A nanobody against ribosomal protein uS8

The starting design is a nanobody (VHH) modelled against bacterial uS8, a protein of the small ribosomal subunit. All three of its CDR loops and part of its framework rest on the target.

Target sequence: MDSISDLIVRIKNASDAEKDSVTISYSKIKAAVLDVLEKEGYVKSVTKRGKKIHKSIEIGLIYDQYGPRVKGVERVSKLSKRIYSGAADLKPVKHGHGMTILTTPKGVMTDREARKQKLGGELLFKIW

Starting binder sequence: QLQLVESGGGLVQPGGSLRLSCEASGFTFSNYFDAWYRQAPGKQRELVAFITSRGGTNYADSVKGRFTISRDNAKNTVYLQMNSLRPEDTAIYYCAKIVYDDDYDRESYWGKGTPVTVSS

Backbone model:
């Protein structure tokens, strides 16, 4: 399982199990994605722990009276088949209530930010 | 050790054209963006155009319709065709390769830059 699939599956599984947090191994891409998810309100906190090769990330999860904030995840690109899209071809997820996370020349960002900056890139996953 | 070498810059009159080249040597990558940036005196470096590994192109509004990015994979070379040049296009132009490996670790590689001056 690649790093992106591992990340989103662990978040979804921990959310379904109503856990307060989930801890994963560190990677640069996981940290970059989590920074975006925290900014967009999908996770409560992102805390790096440990040193050097034993780094981990603790992810705080969000709940309300209707259940977890993270309702679903969908992997888009896979290492065996990468999916790219131009800025004009990015479409809203769940009528704007979710988002797509993508890589661009300027880093990891949401479909909304990519459209605003007129950037395309590789579609990593959807979350809602 | 990836090396990027720009060429094709120079002095040109307004309305003129230049073709910038960026030749890469070293490792090749399967997941990357080839990009041109520019930096005018006293300004921040800005993205001008990029092309994805699948061939999709993107342009800054200020150059759209005047500049064309292309790639020749056989020569490992990226081009920026600049037409209808304006004094505002005066800058040092840098090519860059932004690489995401199989674990999506991001690396950026930059050329030394090639100066372009648009002046009458």
């Amino acid at each position: 399982m690649d790093s992106i699939s591992d990340l989103i599956v662990r978040i979804k599984n921990a959310s379904d199990a109503e856990k307060d947090s989930v801890t994963i191994s560190y990677s640069k891409i996981k940290a970059a994605v989590l920074d975006v998810l925290e900014k967009e309100g999908y996770v409560k906190s992102v805390t790096k722990r440990g040193k050097k090769i034993h780094k981990s990330i603790e992810i705080g999860l969000i709940y309300d009276q209707y259940g977890p904030r993270v309702k679903g995840v969908e992997r888009v690109s896979k290492l065996s088949k990468r999916i790219y899209s131009g800025a004009a071809d990015l479409k809203p997820v769940k009528h704007g209530h979710g988002m797509t996370i993508l890589t661009t020349p300027k880093g990891v960002m949401t479909d909304r930010e990519a459209r605003k900056q007129k950037l395309g890139g590789e579609l990593l996953f959807k979350i809602w | 050790q990836l090396q990027l070498v720009e060429s094709g810059g120079g002095l040109v009159q307004p309305g003129g054209s230049l073709r910038l080249s960026c030749e890469a040597s070293g490792f090749t990558f399967s997941n990357y963006f080839d990009a041109w940036y520019r930096q005018a005196p006293g300004k921040q470096r800005e993205l001008v155009a990029f092309i994805t590994s699948r061939g999709g192109t993107n342009y800054a509004d200020s150059v759209k319709g005047r500049f064309t990015i292309s790639r020749d994979n056989a020569k490992n070379t990226v081009y920026l065709q600049m037409n209808s040049l304006r004094p505002e296009d005066t800058a040092i132009y840098y090519c860059a390769k932004i690489v995401y490996d199989d674990d999506y670790d991001r690396e950026s590689y930059w050329g030394k830059g090639t100066p372009v001056t648009v002046s009458s």

Residues are numbered sequentially along each chain, not by an antibody scheme. The binder's Phe33, Phe50 and Ile98 gather around Pro105 in a target loop, while its residues 52 to 54 meet the target's Tyr84. From CDR3, Tyr104 reaches the target's Ile4, Ile29 and Leu124. Nothing here is measured: the structures are predicted, and each outcome is judged by a computed score.

Trial 1 combines the binder swaps Phe33→Tyr, Arg106→Tyr and Glu107→Tyr. Phe33, in CDR1, lies against the target's Thr104, Pro105 and Gly121. In CDR3, Arg106 hydrogen-bonds to the Pro105 backbone and Glu107 has no lasting partner. The variant is inferior by the score, so the starting design remains the baseline. No reliable pose emerges, and no single swap can be blamed.

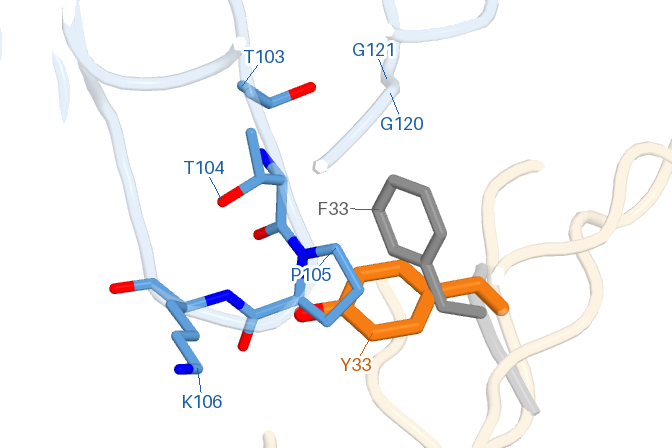
Phe33→Tyr is overlaid on the baseline pose near target Thr103 and Pro105, with the old side chain gray, the new one orange and target residues blue. In every panel, a dashed line is a polar contact in that particular model; the text follows the consensus of the predictions, so the two can differ.

Trial 2 pairs Asn31→Leu with Phe33→Arg in CDR1. Asn31 touches the target's Arg82 and hydrogen-bonds to Tyr84 and Glu122, while Phe33 covers Pro105. The pair is predicted to destabilize the complex. The binder's placement is uncertain, but a charge against proline and the loss of a polar amide could both contribute.

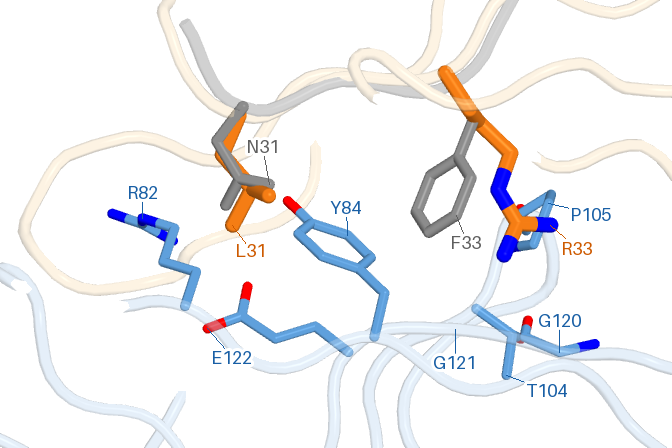
Asn31→Leu and Phe33→Arg are overlaid on the baseline pose near target Arg82, Tyr84 and Pro105.

Trial 3 makes one swap, Ile98→Phe, where CDR3 touches the target's Pro105. It is expected to reduce affinity. The model cannot place the variant with confidence; perhaps the ring is too bulky for this crowded spot.

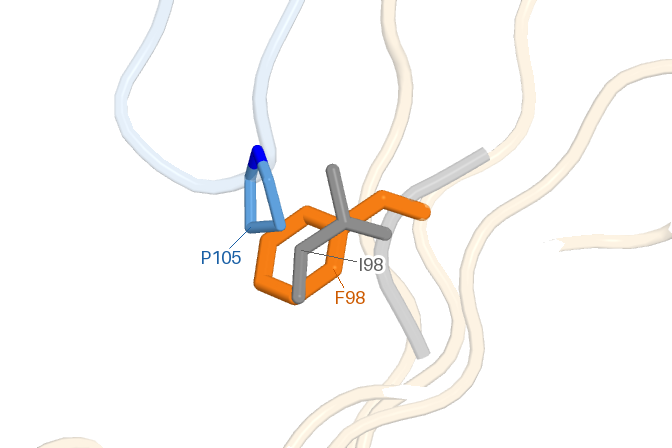
Ile98→Phe is shown beside target Pro105.

Trial 4 removes a hydroxyl with Tyr104→Phe. Besides its hydrophobic contacts, the tyrosine hydrogen-bonds to the target's Arg82 and Glu122. The result is superior by the score and becomes the baseline. The binder shifts, leaving Phe104 with only a backbone hydrogen bond to the target's Lys28. Its Phe33 and Tyr100 gain contacts with target Thr103 and Ile29 respectively, while Asn31 loses its hydrogen bonds. The gain may therefore belong to the new pose more than to phenylalanine itself.

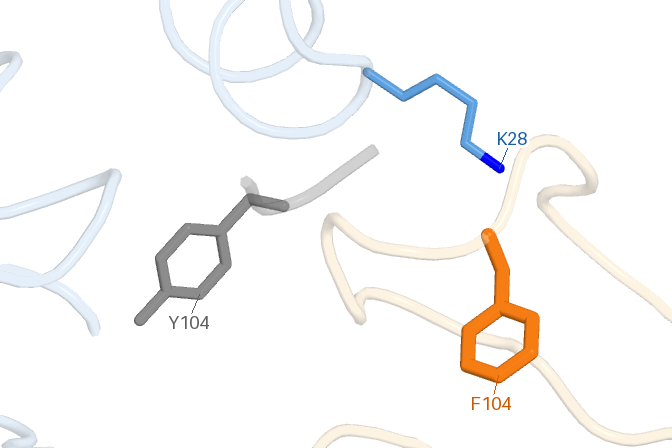
Tyr104→Phe is shown near target Lys28, with the old binder overlaid on the new pose.

Trial 5 brings together Asn31→Gln, Thr52→Lys and Tyr100→Leu, one in each CDR. Asn31 touches the target's Arg82, and Thr52 its Tyr84. Tyr100 lies against target Ile29, Thr103 and Gly107, and hydrogen-bonds to the backbones of Thr104 and Gly107. By the score, this design is far inferior. Without a dependable pose, the loss of those bonds is only one possible cause.

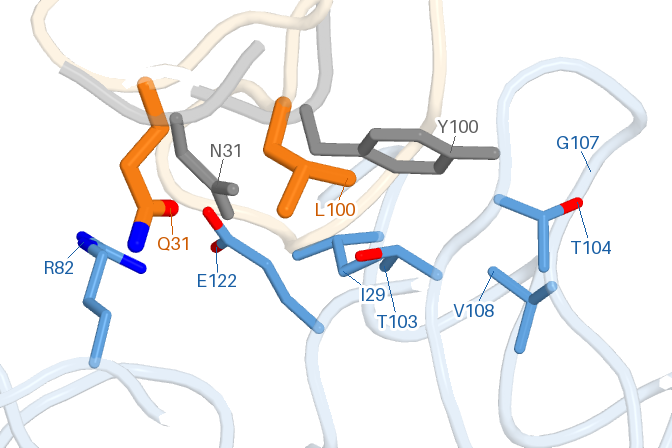
Tyr100→Leu and Asn31→Gln are overlaid on the baseline pose near target Ile29, Arg82 and Thr104.

Trial 6 tests Tyr100→Phe alone, keeping the ring that meets the target's Ile29 and Thr103. A large reduction in affinity is expected, and the binder finds no convincing position. Since only the hydroxyl is removed, its bonding to the target backbone probably anchors this part of CDR3.

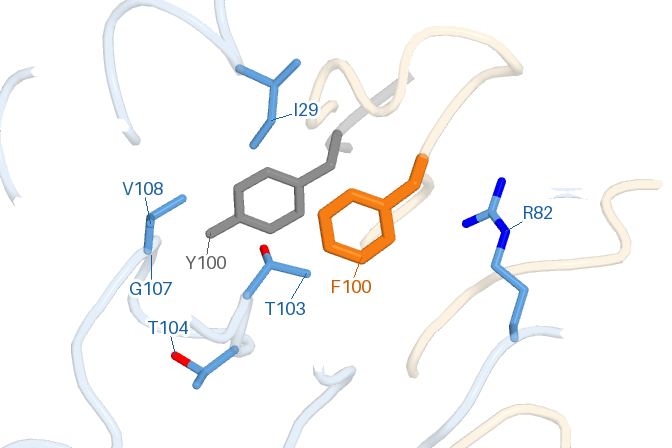
Tyr100→Phe is shown with target Thr103, Thr104 and Gly107.

Trial 7 applies Ile98→Leu and Phe104→Tyr, at residues that contact the target's Pro105 and Lys28 respectively. Together they are predicted to destabilize the complex severely. There is no trustworthy pose to inspect. Tyrosine at 104 is accommodated in the starting design, which suggests that leucine's different branching fits poorly at 98.

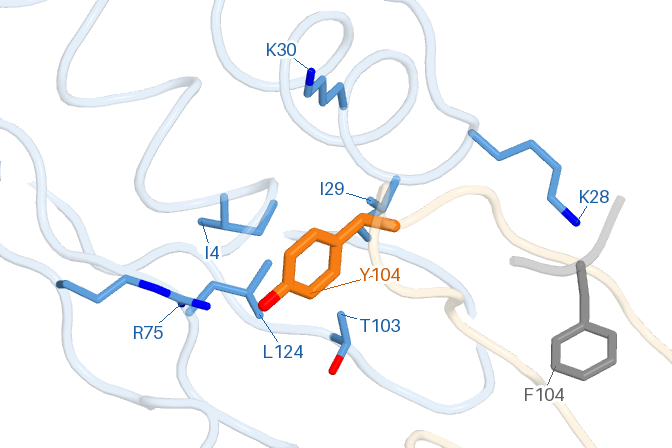
Phe104→Tyr is overlaid on the baseline pose near target Ile4, Lys28 and Ile29.

Trial 8 changes the same two residues with Ile98→Val and Phe104→Tyr, and adds Ser30→Arg at a CDR1 position that grazes the target's Arg82. The combination is inferior by the score. In a shifted pose, Tyr104 regains its hydrophobic partners and hydrogen-bonds to target Arg75, Arg82 and Glu122. However, Arg30 finds no steady partner and the shorter Val98 hardly reaches Pro105. Looser packing there may outweigh the added bonds.

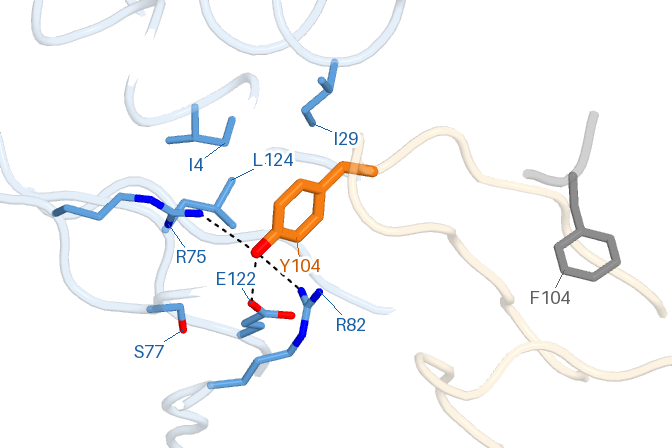
Phe104→Tyr is shown with target Arg75, Arg82 and Glu122, with the old binder overlaid on the new pose.

Trial 9 introduces Phe33→His where the binder's ring covers the target's Thr103, Thr104, Pro105 and Gly121. This is expected to reduce affinity sharply. The pose is unresolved, but a smaller, more polar ring plausibly makes a poor cover for proline and glycine.

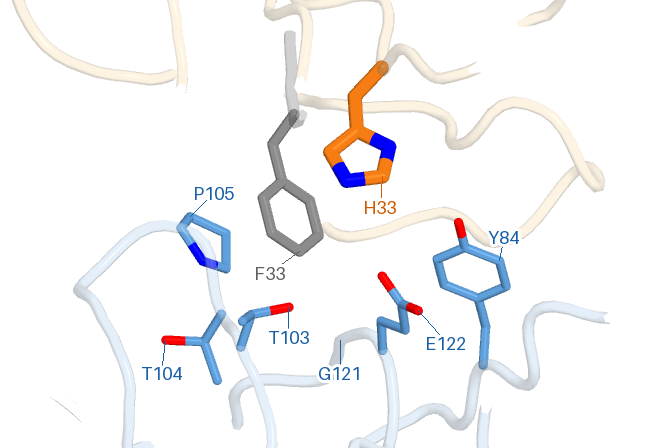
Phe33→His is shown with target Thr104, Pro105 and Gly121.

Trial 10 combines Arg54→Ser, Phe104→Tyr and Ser108→Asp. Arg54, in CDR2, presses against the target's like-charged Arg82. The Phe104 backbone bonds to target Lys28, and Ser108 in CDR3 has no regular contact. The set is predicted to stabilize the complex, and all three swaps enter the baseline. The binder moves again: Ser54 meets target Tyr84, and Tyr104 sits among Ile4, Ile29 and Leu124 while bonding to Arg75, Arg82 and Glu122. The binder's Asn31 recovers its hydrogen bonds and Asp102 forms a salt bridge with Arg82, while Asp108 makes no steady contact. Relief of repulsion and a fuller polar network are both plausible causes.

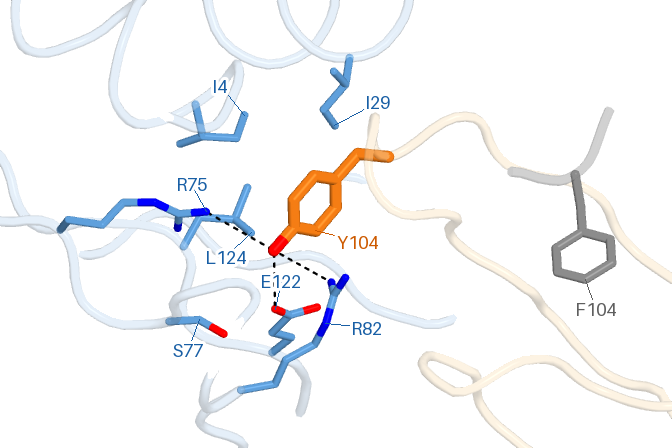
Phe104→Tyr is shown among target Ile4, Ile29, Arg82 and Glu122, with the old binder overlaid on the new pose.

Trial 11 makes the swaps Ser54→Arg, beside the target's Tyr84, and Tyr104→Phe, within that polar network. The variant is inferior to the baseline by the score. Arg54 touches Tyr84 and bonds to the Arg82 backbone. Phe104 keeps the hydrophobic contacts but loses the hydrogen bonds, and the binder's Asn31 loses its own too. New bonds from binder Asp103 to target Ser3 apparently do not compensate.

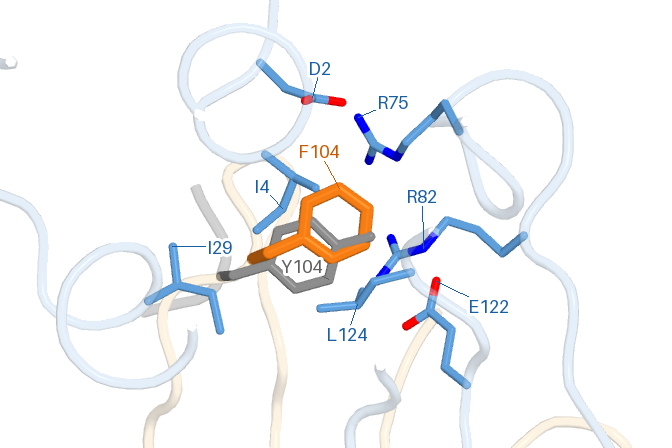
Tyr104→Phe is shown with target Ile4, Arg75, Arg82 and Glu122.

Trial 12 enlarges two CDR2 residues through Phe50→Trp and Thr52→Tyr. Phe50 rests on the target's Pro105 and Gly120, and Thr52 on its Tyr84. Reduced affinity is expected. Trp50 keeps Pro105 and trades Gly120 for Leu119, while Tyr52 keeps Tyr84 and adds Ser85. These contacts do not explain the decline.

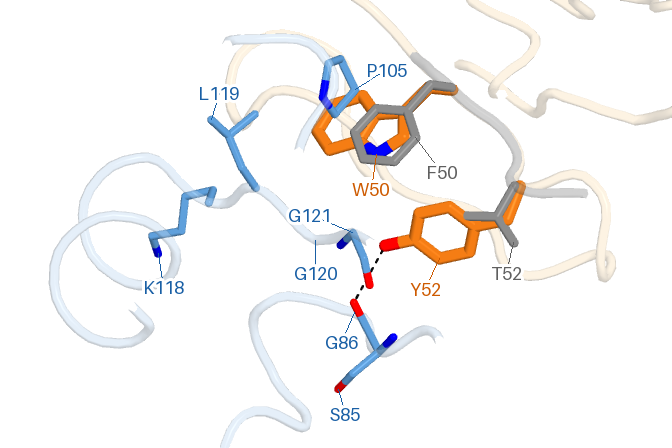
Phe50→Trp and Thr52→Tyr are shown with target Ser85, Pro105 and Leu119.

Trial 13 isolates Tyr104→Phe in the present baseline, where the tyrosine bonds to the target's Arg75, Arg82 and Glu122. The swap is predicted to destabilize the complex greatly. The ring still meets Ile4, Ile29 and Leu124, but its hydrogen bonds vanish, and the binder's Asn31, Ser53 and Ser54 each lose an interaction with target Tyr84. Unlike in trial 4, the binder does not move to another pose, so the hydroxyl seems valuable as long as the ring occupies this site.

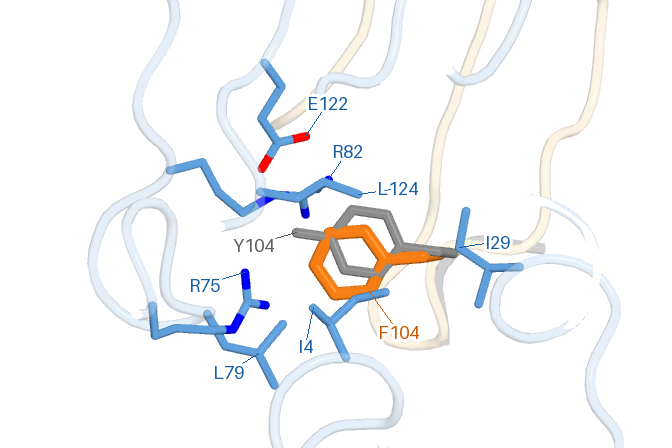
Tyr104→Phe is shown with target Ile29, Arg82, Glu122 and Leu124.

Trial 14 pairs Phe33→Tyr with Ser54→Arg. Both old residues touch the target's Tyr84, and Phe33 also covers Thr104, Pro105 and Gly121. The pair is expected to enhance affinity and is carried forward. Tyr33 keeps the ring's contacts and adds hydrogen bonds to the target's Thr103 side chain and the backbones of Thr103 and Glu122. Arg54 stays against Tyr84, the binder's Tyr100 backbone gains a bond to target Arg82, and Asn31 loses its hydrogen bonds. The new hydroxyl is a plausible contributor, though the two swaps are not separated. The loss in trial 1 may thus reflect the swaps at 106 and 107, or the different background.

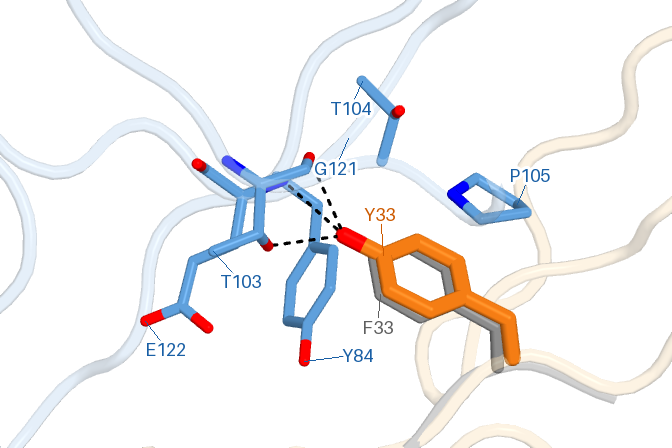
Phe33→Tyr is shown with target Tyr84, Thr103, Pro105 and Glu122.

Trial 15 applies Tyr33→His, Arg54→Lys and Tyr104→Leu. The old residues meet the target's Pro105 loop, its Tyr84 and its patch around Ile29 and Glu122, respectively. The design is far inferior by the score and is set aside. No clear pose forms, perhaps because two large hydrogen-bonding rings are replaced at once.

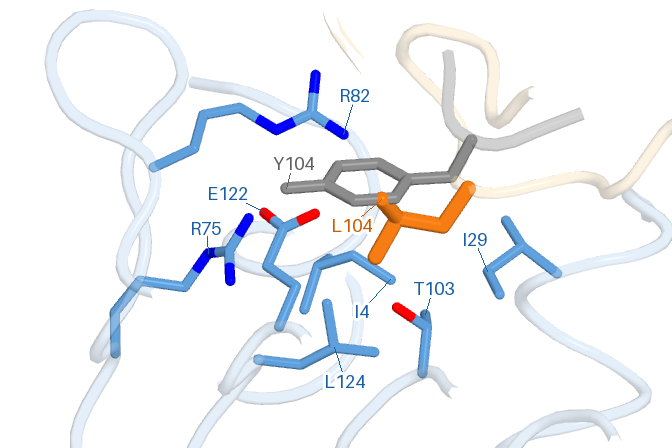
Tyr104→Leu is overlaid on the baseline pose near target Ile4, Ile29 and Glu122.

The best design is that of trial 14, which differs from the start only by Phe33→Tyr and Ser108→Asp. It is far superior to the start by the score, and its interface is predicted with moderate confidence.

Final binder sequence: QLQLVESGGGLVQPGGSLRLSCEASGFTFSNYYDAWYRQAPGKQRELVAFITSRGGTNYADSVKGRFTISRDNAKNTVYLQMNSLRPEDTAIYYCAKIVYDDDYDREDYWGKGTPVTVSS

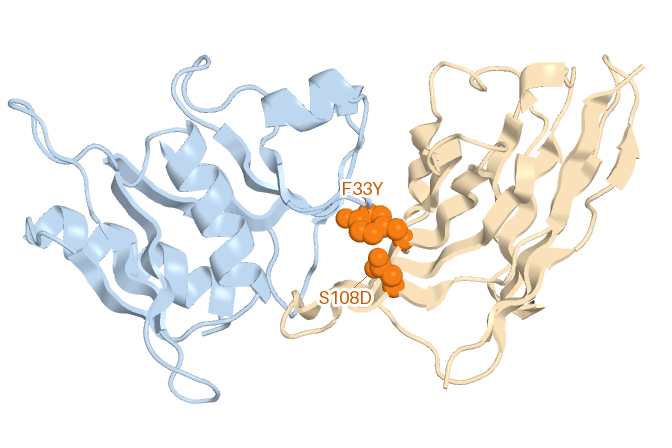
The final complex is shown with the target pale blue, the binder pale orange, and the side chains from Phe33→Tyr and Ser108→Asp as orange spheres.

Against uS8, the predictions favor tyrosines at binder positions 33, 100 and 104, each combining ring packing with hydrogen bonds. Tyr33 covers the target's Pro105 and bonds to Thr103, Tyr100 holds the Thr104 backbone, and Tyr104 links a hydrophobic patch to Arg82 and Glu122. Phenylalanine at 104 is favored only once, with a change of pose. Around the target's Pro105, the predictions favor keeping the binder's Ile98 and Phe50, along with Arg106 for its hydrogen bond. Beside the target's Tyr84, Thr52 and Ser53 supply small polar side chains, and position 54 accepts serine or arginine, the latter probably best kept from the charge of target Arg82. The predictions disfavor histidine at 33 and phenylalanine at 98 or 100. On weaker evidence from combined swaps, they also disfavor arginine at 33, leucine or valine at 98, and larger side chains at 31, 50 and 52.